Biochemist: The target is a PepSY domain-containing protein from unclassified Hyphomicrobiales: MQTQCATVFMMCAVSLAGFPDSSIAQQETCLSSNETREAVADKRAISPTAALRAARTSASGETLRARLCVHNGDLIYWVTLLTRSGKVGRVMVNAADGQVLEVR

The starting binder is a nanobody, numbered sequentially along its chain: QVQLQESGGGLVQAGGSLRLSCAASGSISRFLYVGWYRQAPGKEREFVAGILRSGSTIYADSVKGRFTISRDNAKNTVYLQMNSLKPEDTAVYYCAVLGAPDDGGNTRYPPEQLYWGQGTQVTVSS

Predicted structure:
């Protein structure tokens, strides 16, 4: 028999069909400094400074760094902050509009 | 992986002074944050003082005015100068660092977390 079985039943898709996309969708890839500058210049993302400011309005502490990443196909910032008790926190900010999405 | 070495602990009389040092295996100036924490017997580890990469400092209320955190990039060391020591300052003191800036963007988001030293004992006698 030819390779039609592989074509018809490749949903066994040992290739990738076995991995739930929702689990892979939790995978985040962060942009380099150059890629972040390009995204901001192209108006695909707000500036890292704006993301830090947005995070400060929703969480107490010192904001240390904003990292632009892809999350579920969307651009977001992870903002690292340091609380008054010396603990490390994270705030997720929508990179398009600066909306705070999650505080961890 | 990050190696931190605290030193300068010991026994001191109330009202005395000690200077703690924290030396890191990597460049201390690359970390986002370096902090001192302490843990007394039977208590939770608590924040004492911290210094940001920018040079800005943060202190717990219980130590403000008595303790000073500073950084010497040439010596790759962060210091905690502790003055007017009280018996309540008796604890194991830990240095901790928050990871260096990462300018890679082709992998999963690296988790930023505190990395801890081994600690140095400070004992303040009355």
């Amino acid at each position: 028999m030819q390779t039609q079985c592989a074509t018809v039943f490749m949903m066994c898709a040992v290739s990738l069909a076995g991995f739930p996309d929702s689990s892979i969708a939790q995978q985040e890839t962060c942009l380099s400094s150059n890629e972040t500058r390009e995204a901001v210049a192209d108006k695909r993302a707000i500036s890292p400074t704006a993301a830090l400011r947005a995070a400060r309005t929703s969480a107490s502490g010192e904001t240390l760094r904003a990292r632009l990443c892809v999350h579920n196909g969307d651009l977001i910032y992870w903002v690292t902050l340091l609380t008054r008790s010396g603990k490390v926190g994270r705030v997720m900010v929508n990179a398009a509009d600066g909306q705070v999405l999650e505080v961890r | 992986q990050v190696q931190l070495q605290e030193s300068g602990g010991g026994l001191v009389q109330a009202g005395g002074s000690l200077r703690l040092s924290c030396a890191a295996s990597g460049s201390i100036s690359r970390f986002l944050y370096v902090g001192w924490y302490r843990q007394a017997p039977g208590k939770e580890r608590e924040f004492v003082a911290g210094i940001l990469r920018s040079g800005s400092t943060i202190y717990a209320d219980s130590v403000k005015g008595r303790f000073t955190i500073s950084r010497d990039n040439a010596k790759n060391t962060v210091y905690l100068q502790m003055n007017s020591l009280k018996p309540e300052d008796t604890a194991v003191y830990y240095c901790a660092v928050l990871g260096a800036p990462d300018d890679g963007g082709n992998t999963r988001y690296p988790p930023e977390q505190l990395y801890w030293g081994q600690g140095t004992q400070v004992t303040v006698s009355s």

Where does it sit?

Structural biologist: All structures and outcomes here are computed predictions, not assay results. The nanobody covers target strands bearing hydrophobic Leu64, Trp78, Leu82 and Val88 alongside positively charged Arg65 and Arg67. Its long CDR3 also reaches a target loop around Cys30.

Biochemist: The first round is Gly105Asp/Leu114Phe, in CDR3. Gly105 has no stable contact, and Leu114 rests against target Val88. Does the pair improve affinity?

Structural biologist: No, predicted affinity is steady, so the starting design remains our baseline, the best so far. Asp105 grazes target Ser32, while Phe114 still covers Val88. The ring probably does much the same hydrophobic job as leucine.

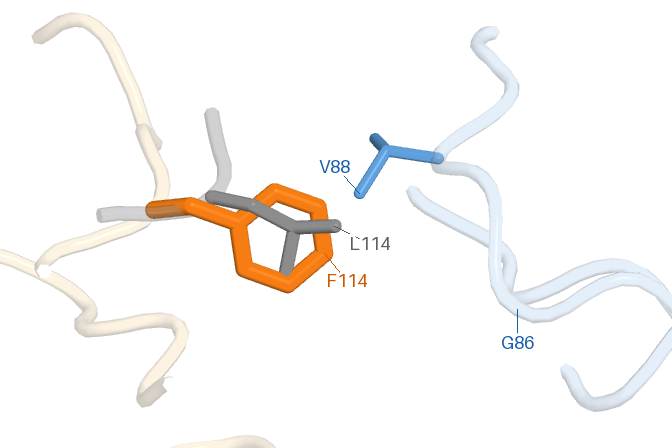
Leu114Phe is shown by target Gly86 and Val88, with the old side chain gray, the new one orange and target residues blue. Dashes in these pictures mark polar contacts in a single prediction; the text follows the consensus of the predictions, so the two can differ.

Biochemist: In CDR3, Tyr109 lies against target Cys30, Arg67, Cys69 and Trp78, and forms a backbone hydrogen bond with Glu28. Tyr109Asp would impair recognition: true?

Structural biologist: Not true; modelled recognition stays about the same, and the baseline stands. Aspartate keeps no stable contact, so the contacts don't explain why losing the ring is tolerated.

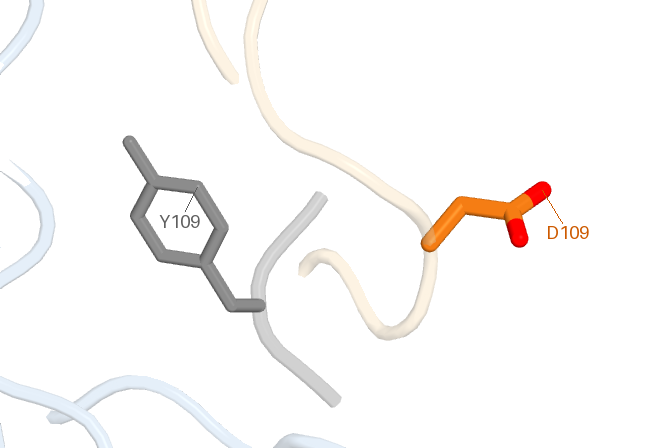
Tyr109Asp is shown with the old binder laid onto the new pose and no target residue close enough to draw.

Biochemist: Binder Asn106 brushes target Cys30, and Thr107 pairs with that cysteine backbone to backbone. Is the effect of Asn106Pro/Thr107Gln on affinity positive, negative or null?

Structural biologist: Positive, by prediction, and both edits enter the baseline. Pro106 settles against target Thr29, while Gln107 gives up the hydrogen bond and skims target Glu28, Thr29, Cys30 and Arg67. Binder Pro111 now meets target Arg90, and binder Glu112 gains a salt bridge to Arg67. Proline may stiffen CDR3 in a useful shape, though neither edit can be credited alone.

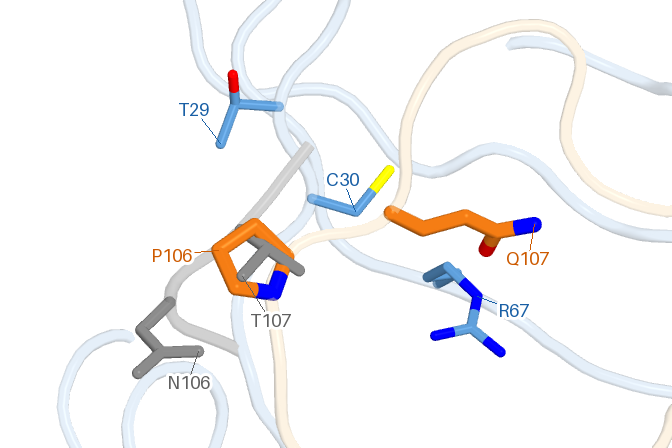
Asn106Pro/Thr107Gln is shown by target Thr29, Cys30 and Arg67, with the old binder laid onto the new pose.

Biochemist: In CDR1, Leu32 leans on target Leu64 and Arg65. How would you rate Leu32Ala for binding?

Structural biologist: Harmful, according to the prediction, so leucine stays. Alanine hardly reaches target Arg65, and binder Asp102 loses its salt bridge to target Arg67. New contacts, including binder Tyr33 against target Leu64, apparently don't compensate. Leucine's length is probably needed to cover the target's leucine and the nonpolar stem of its arginine.

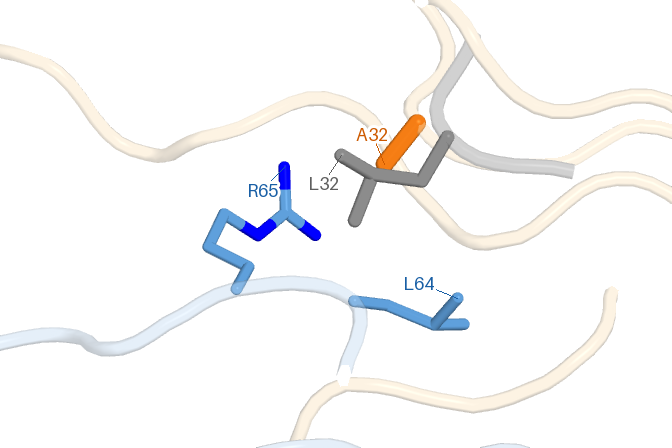
Leu32Ala is shown beside target Leu64 and Arg65.

Biochemist: Ile58 in CDR2 lightly touches target Leu82 and Arg84, and Arg108 in CDR3 grazes target Thr29. Is Ile58Leu/Arg108Pro a gain-of-affinity change?

Structural biologist: Yes, computed affinity improves, and both are carried forward. Leu58 fits against target Leu82. Pro108 has no lasting contact, but binder Asp103 now engages target Ser32 and Ser33, and binder Gly105 bonds to the backbone of target Cys30. Better hydrophobic fit, a more restrained loop or both could be responsible.

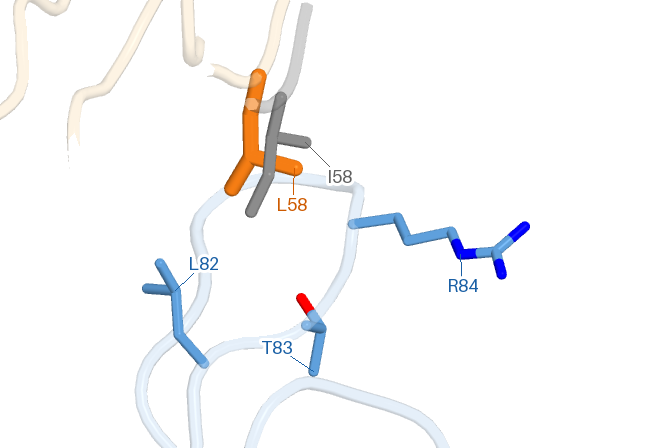
Ile58Leu is shown beside target Leu82, Thr83 and Arg84.

Biochemist: Binder Gly104 skims target Cys30, Leu31 and Ser32, while Leu114 sits on target Val88. Rate Gly104Met/Leu114Trp: helps, hurts or neutral?

Structural biologist: It hurts predicted binding, and neither is kept. Trp114 still meets target Val88, but Met104 finds no stable partner. Despite some new contacts, CDR3 loses the bonds from Ala100 to target Arg65 and from Asp102 to target Arg67. Added bulk at either position may distort the loop.

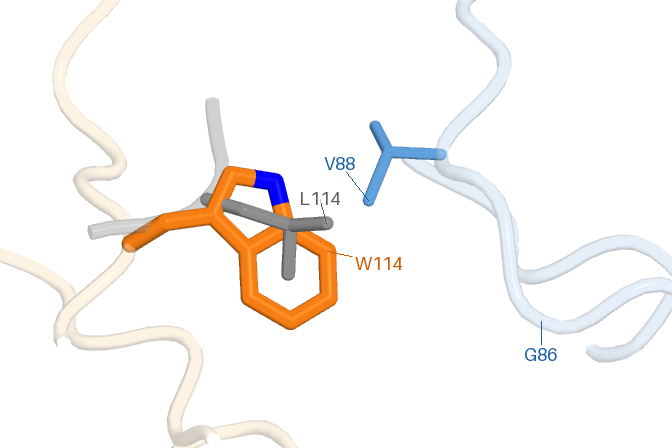
Leu114Trp is shown beside target Gly86 and Val88.

Biochemist: Tyr33 in CDR1 presses against target Leu82. Can you tell me whether Tyr33Phe improves affinity?

Structural biologist: No, expected affinity is steady, and the baseline keeps tyrosine. Phenylalanine also covers target Leu82, suggesting the ring matters more there than the hydroxyl. Binder Leu58 and Asp103 lose contacts without evident cost.

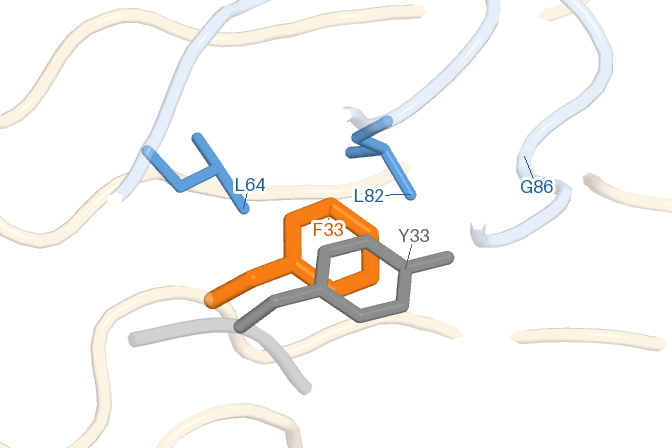
Tyr33Phe is shown among target Leu64, Leu82 and Gly86.

Biochemist: Binder Gly105 shares a backbone hydrogen bond with target Cys30. Gly105Lys would impair recognition: true?

Structural biologist: Not true; recognition is predicted to improve, and lysine joins the baseline. It makes no steady contact itself. Binder Asp102 takes over from Asp103 in bonding to target Ser33, and binder Tyr109 gains contact with target Thr29 and a hydrogen bond to His71. Replacing flexible glycine may favor another loop shape, so the benefit looks indirect.

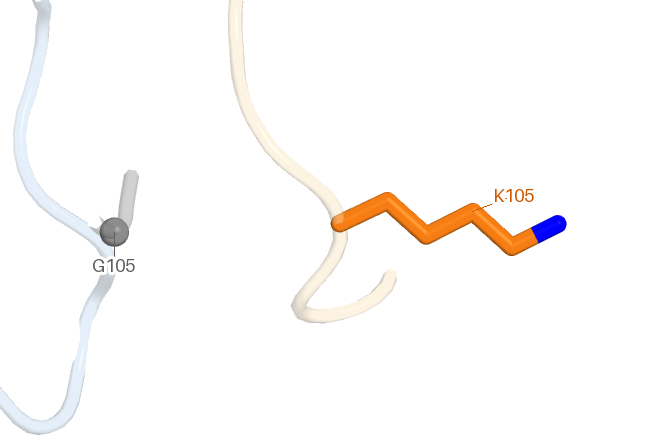
Gly105Lys is shown with the old binder laid onto the new pose and no target residue close enough to draw.

Biochemist: In CDR3, Pro101 just reaches target Arg65, and Leu114 contacts target Val88. Is the effect of Pro101Asp/Leu114Met positive, negative or null?

Structural biologist: Negative for modelled affinity, so the baseline holds. Met114 keeps the contact, but Asp101 only brushes target Arg65 and Arg67, and binder Ala100 and Asp102 lose their bonds to those arginines. Proline may have been positioning its neighbors, although this round cannot separate the edits.

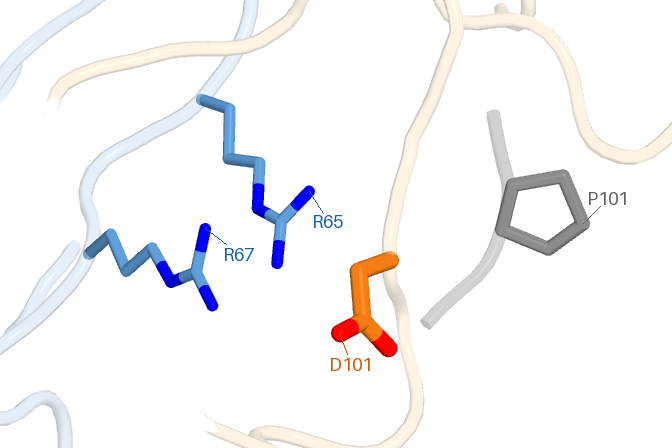
Pro101Asp is shown by target Arg65 and Arg67, with the old binder laid onto the new pose.

Biochemist: With binder Tyr33 on target Leu82 and binder Pro101 grazing target Arg65, how do you rate Tyr33Phe/Pro101Asp?

Structural biologist: Harmful to predicted binding; neither is adopted. The pose shifts, with Phe33 still on target Leu82 and Asp101 forming a salt bridge to Arg65. Yet binder Ala100 and Asp102 again lose their bonds. A new charge pair apparently doesn't make up for the disrupted network.

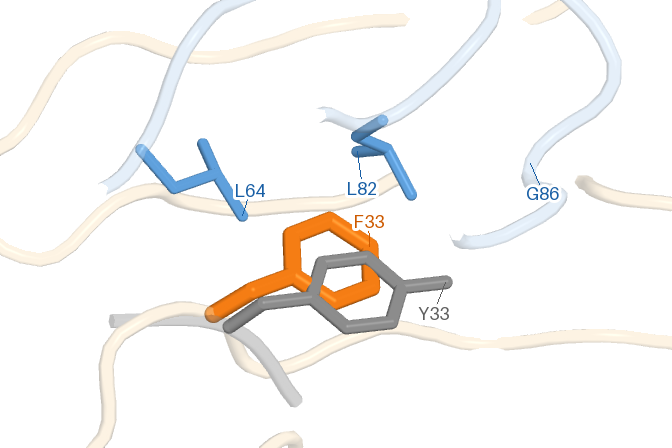
Tyr33Phe, from Tyr33Phe/Pro101Asp, is shown by target Leu64, Leu82 and Gly86.

Biochemist: Binder Gly104 currently has no stable contact, and Tyr33 still covers target Leu82. Does Tyr33Phe/Gly104Ser gain affinity?

Structural biologist: No, it reduces computed affinity, and the baseline stays. Phe33 keeps its contact and Ser104 grazes target Ser32, but the pose shifts. Target Arg65 trades binder Ala100 for Pro101 and Asp103, and binder Leu58 loses its packing against target Leu82. Tyr33Phe alone was neutral on an earlier baseline, which casts suspicion on serine or the combination.

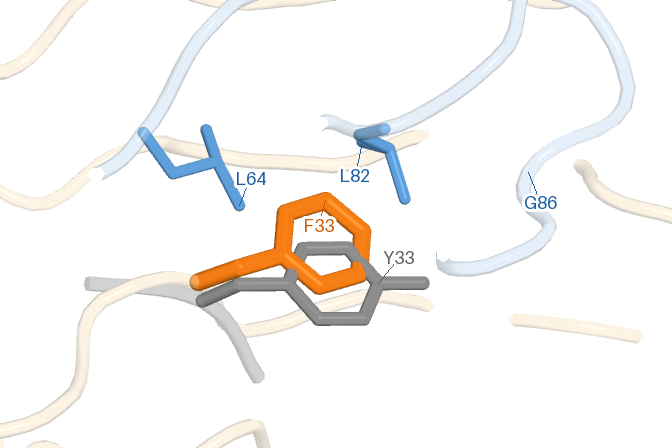
Tyr33Phe, from Tyr33Phe/Gly104Ser, is shown by target Leu64, Leu82 and Gly86.

Biochemist: Binder Asp102 bonds to target Ser33 and Arg67. Binder Tyr109 lies across target Glu28, Thr29, Cys30 and Cys69, and hydrogen bonds to His71 and Trp78. Rate Asp102Ser/Tyr109Ser: helps, hurts or neutral?

Structural biologist: It hurts in the prediction, so both are dropped. Ser102 merely brushes target Ser33, and Ser109 retains only target Cys30. Since position 109 tolerated aspartate earlier, the lost salt bridge to Arg67 is a plausible cause, though it isn't isolated.

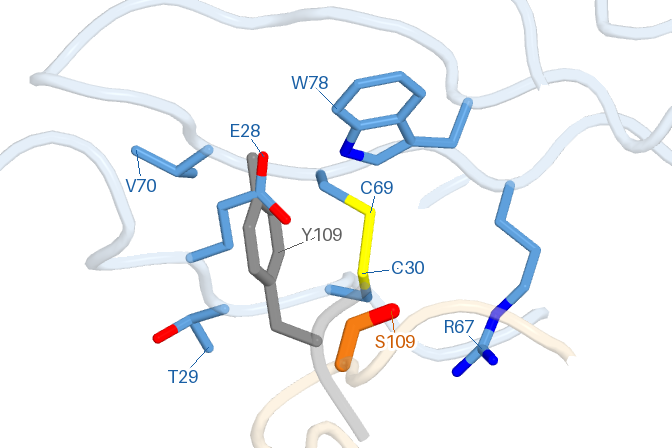
Tyr109Ser is shown with target residues including Glu28, Cys30, Cys69 and Trp78.

Biochemist: Pro110 in CDR3 rests on target Arg90. Does Pro110Gln improve affinity?

Structural biologist: Yes, predicted affinity improves, making this the baseline. Gln110 only grazes target Arg67. However, binder Gly104 and Gln107 gain backbone hydrogen bonds to target Ser33 and Cys30, respectively, and binder Pro106 meets target Ser32. Some contacts go, including binder Leu58 against target Leu82. Releasing proline's constraint may let CDR3 align better with the target's backbone.

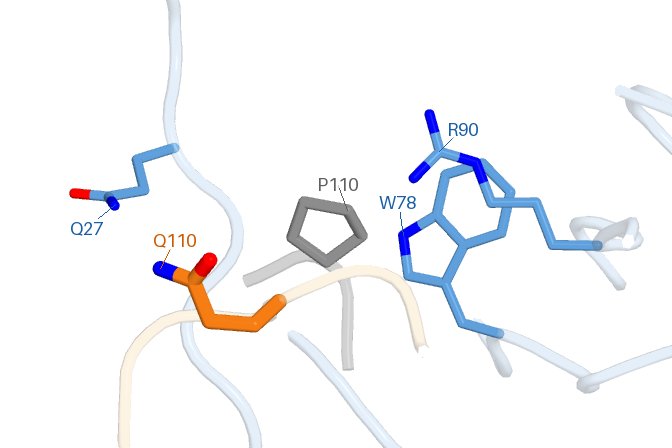
Pro110Gln is shown with target Gln27, Trp78 and Arg90.

Biochemist: Glu112 in CDR3 forms a salt bridge with target Arg65 and a hydrogen bond with Thr80. Glu112Ile would impair recognition: true?

Structural biologist: True, modelled recognition is severely impaired, so glutamate stays. Isoleucine touches target Arg65 but cannot make either polar interaction, and binder Ala100 also loses its bond to that arginine. This spot seems to need a negatively charged hydrogen bond acceptor.

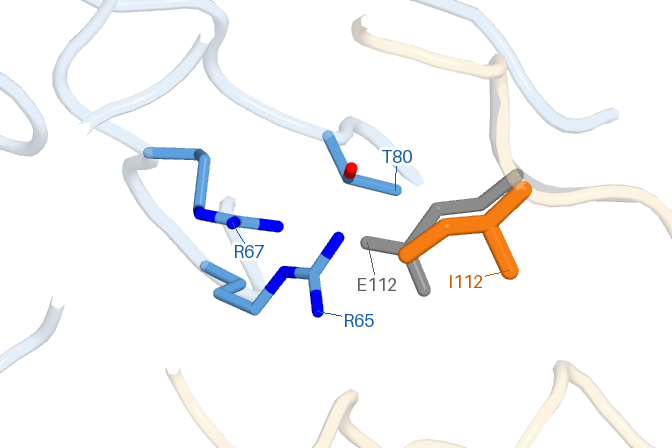
Glu112Ile is shown with target Arg65, Arg67 and Thr80.

Biochemist: Binder Pro111 sits against target Arg90. Is the effect of Pro111Tyr positive, negative or null?

Structural biologist: Strongly negative for predicted affinity, and proline is retained. Tyrosine finds no stable contact. Although binder Leu58 and Glu112 gain interactions, binder Ala100, Gly104 and Gln107 lose their backbone bonds to the target. This compact, rigid residue probably organizes much of CDR3.

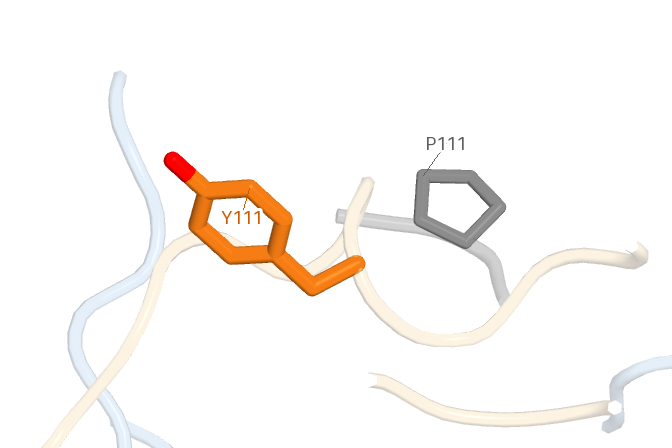
Pro111Tyr is shown with the old binder laid onto the new pose and no target residue close enough to draw.

Biochemist: Binder Tyr109 now bonds to the backbone of target Glu28 and contacts Cys30, Cys69, Trp78 and Arg90. How do you rate Tyr109Ile?

Structural biologist: Neutral, going by the prediction, so the baseline is unchanged. Isoleucine preserves the backbone bond and most of the packing. Together with the aspartate result, that suggests an aromatic ring is optional here.

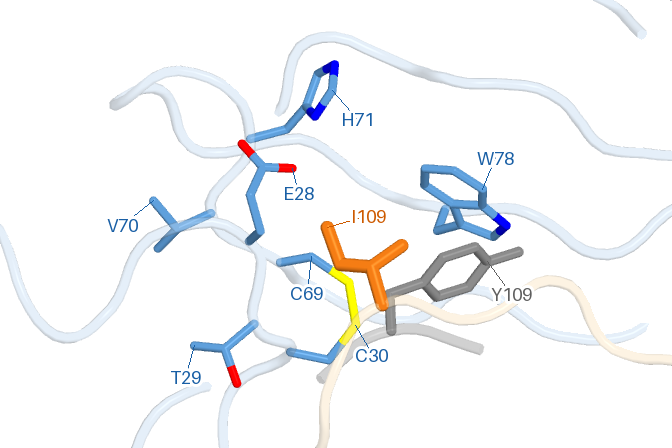
Tyr109Ile is shown with target residues including Glu28, Thr29, Cys30, Cys69 and Trp78.

Biochemist: Which design is best overall?

Structural biologist: The one carrying Ile58Leu/Gly105Lys/Asn106Pro/Thr107Gln/Arg108Pro/Pro110Gln, predicted to bind far better than the start, with a confidently modelled interface: QVQLQESGGGLVQAGGSLRLSCAASGSISRFLYVGWYRQAPGKEREFVAGILRSGSTLYADSVKGRFTISRDNAKNTVYLQMNSLKPEDTAVYYCAVLGAPDDGKPQPYQPEQLYWGQGTQVTVSS

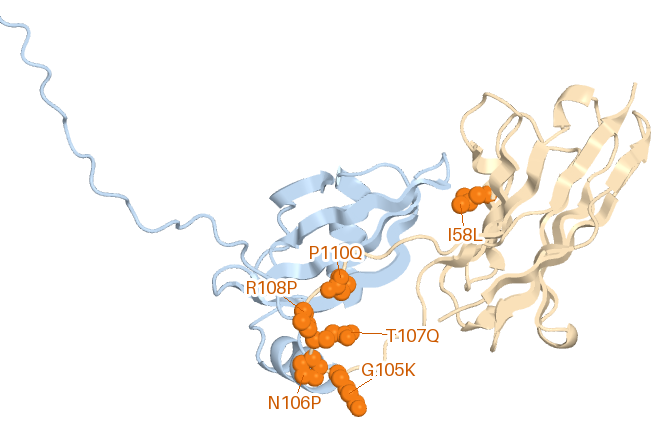
The whole final complex is shown with the target pale blue, the binder pale orange and the changed side chains as orange spheres.

Biochemist: What does this target want from a binder?

Structural biologist: The predictions favor hydrophobic cover for its strands: binder Leu32 on target Leu64, an aromatic ring at 33 on target Leu82, and leucine at 114 on target Val88. Framework Tyr37 and Phe47 meet the target around Gly86, but were never varied.

They also favor well-placed acids facing the arginines: binder Glu112 for target Arg65 and Thr80 and, less certainly, binder Asp102 for target Arg67. CDR3 shape seems important too, with Pro111 retained, glutamine at 110, lysine at 105, and backbone bonds from Ala100, Gly104 and Gln107. Binder Pro106, Gln107, Leu58 and Pro108 are supported only as paired edits.

The predictions argue against shortening binder Leu32, making 112 hydrophobic or putting a bulky ring at 111. Pairs that replace Pro101 or Gly104 also fare worse, so both are best left alone.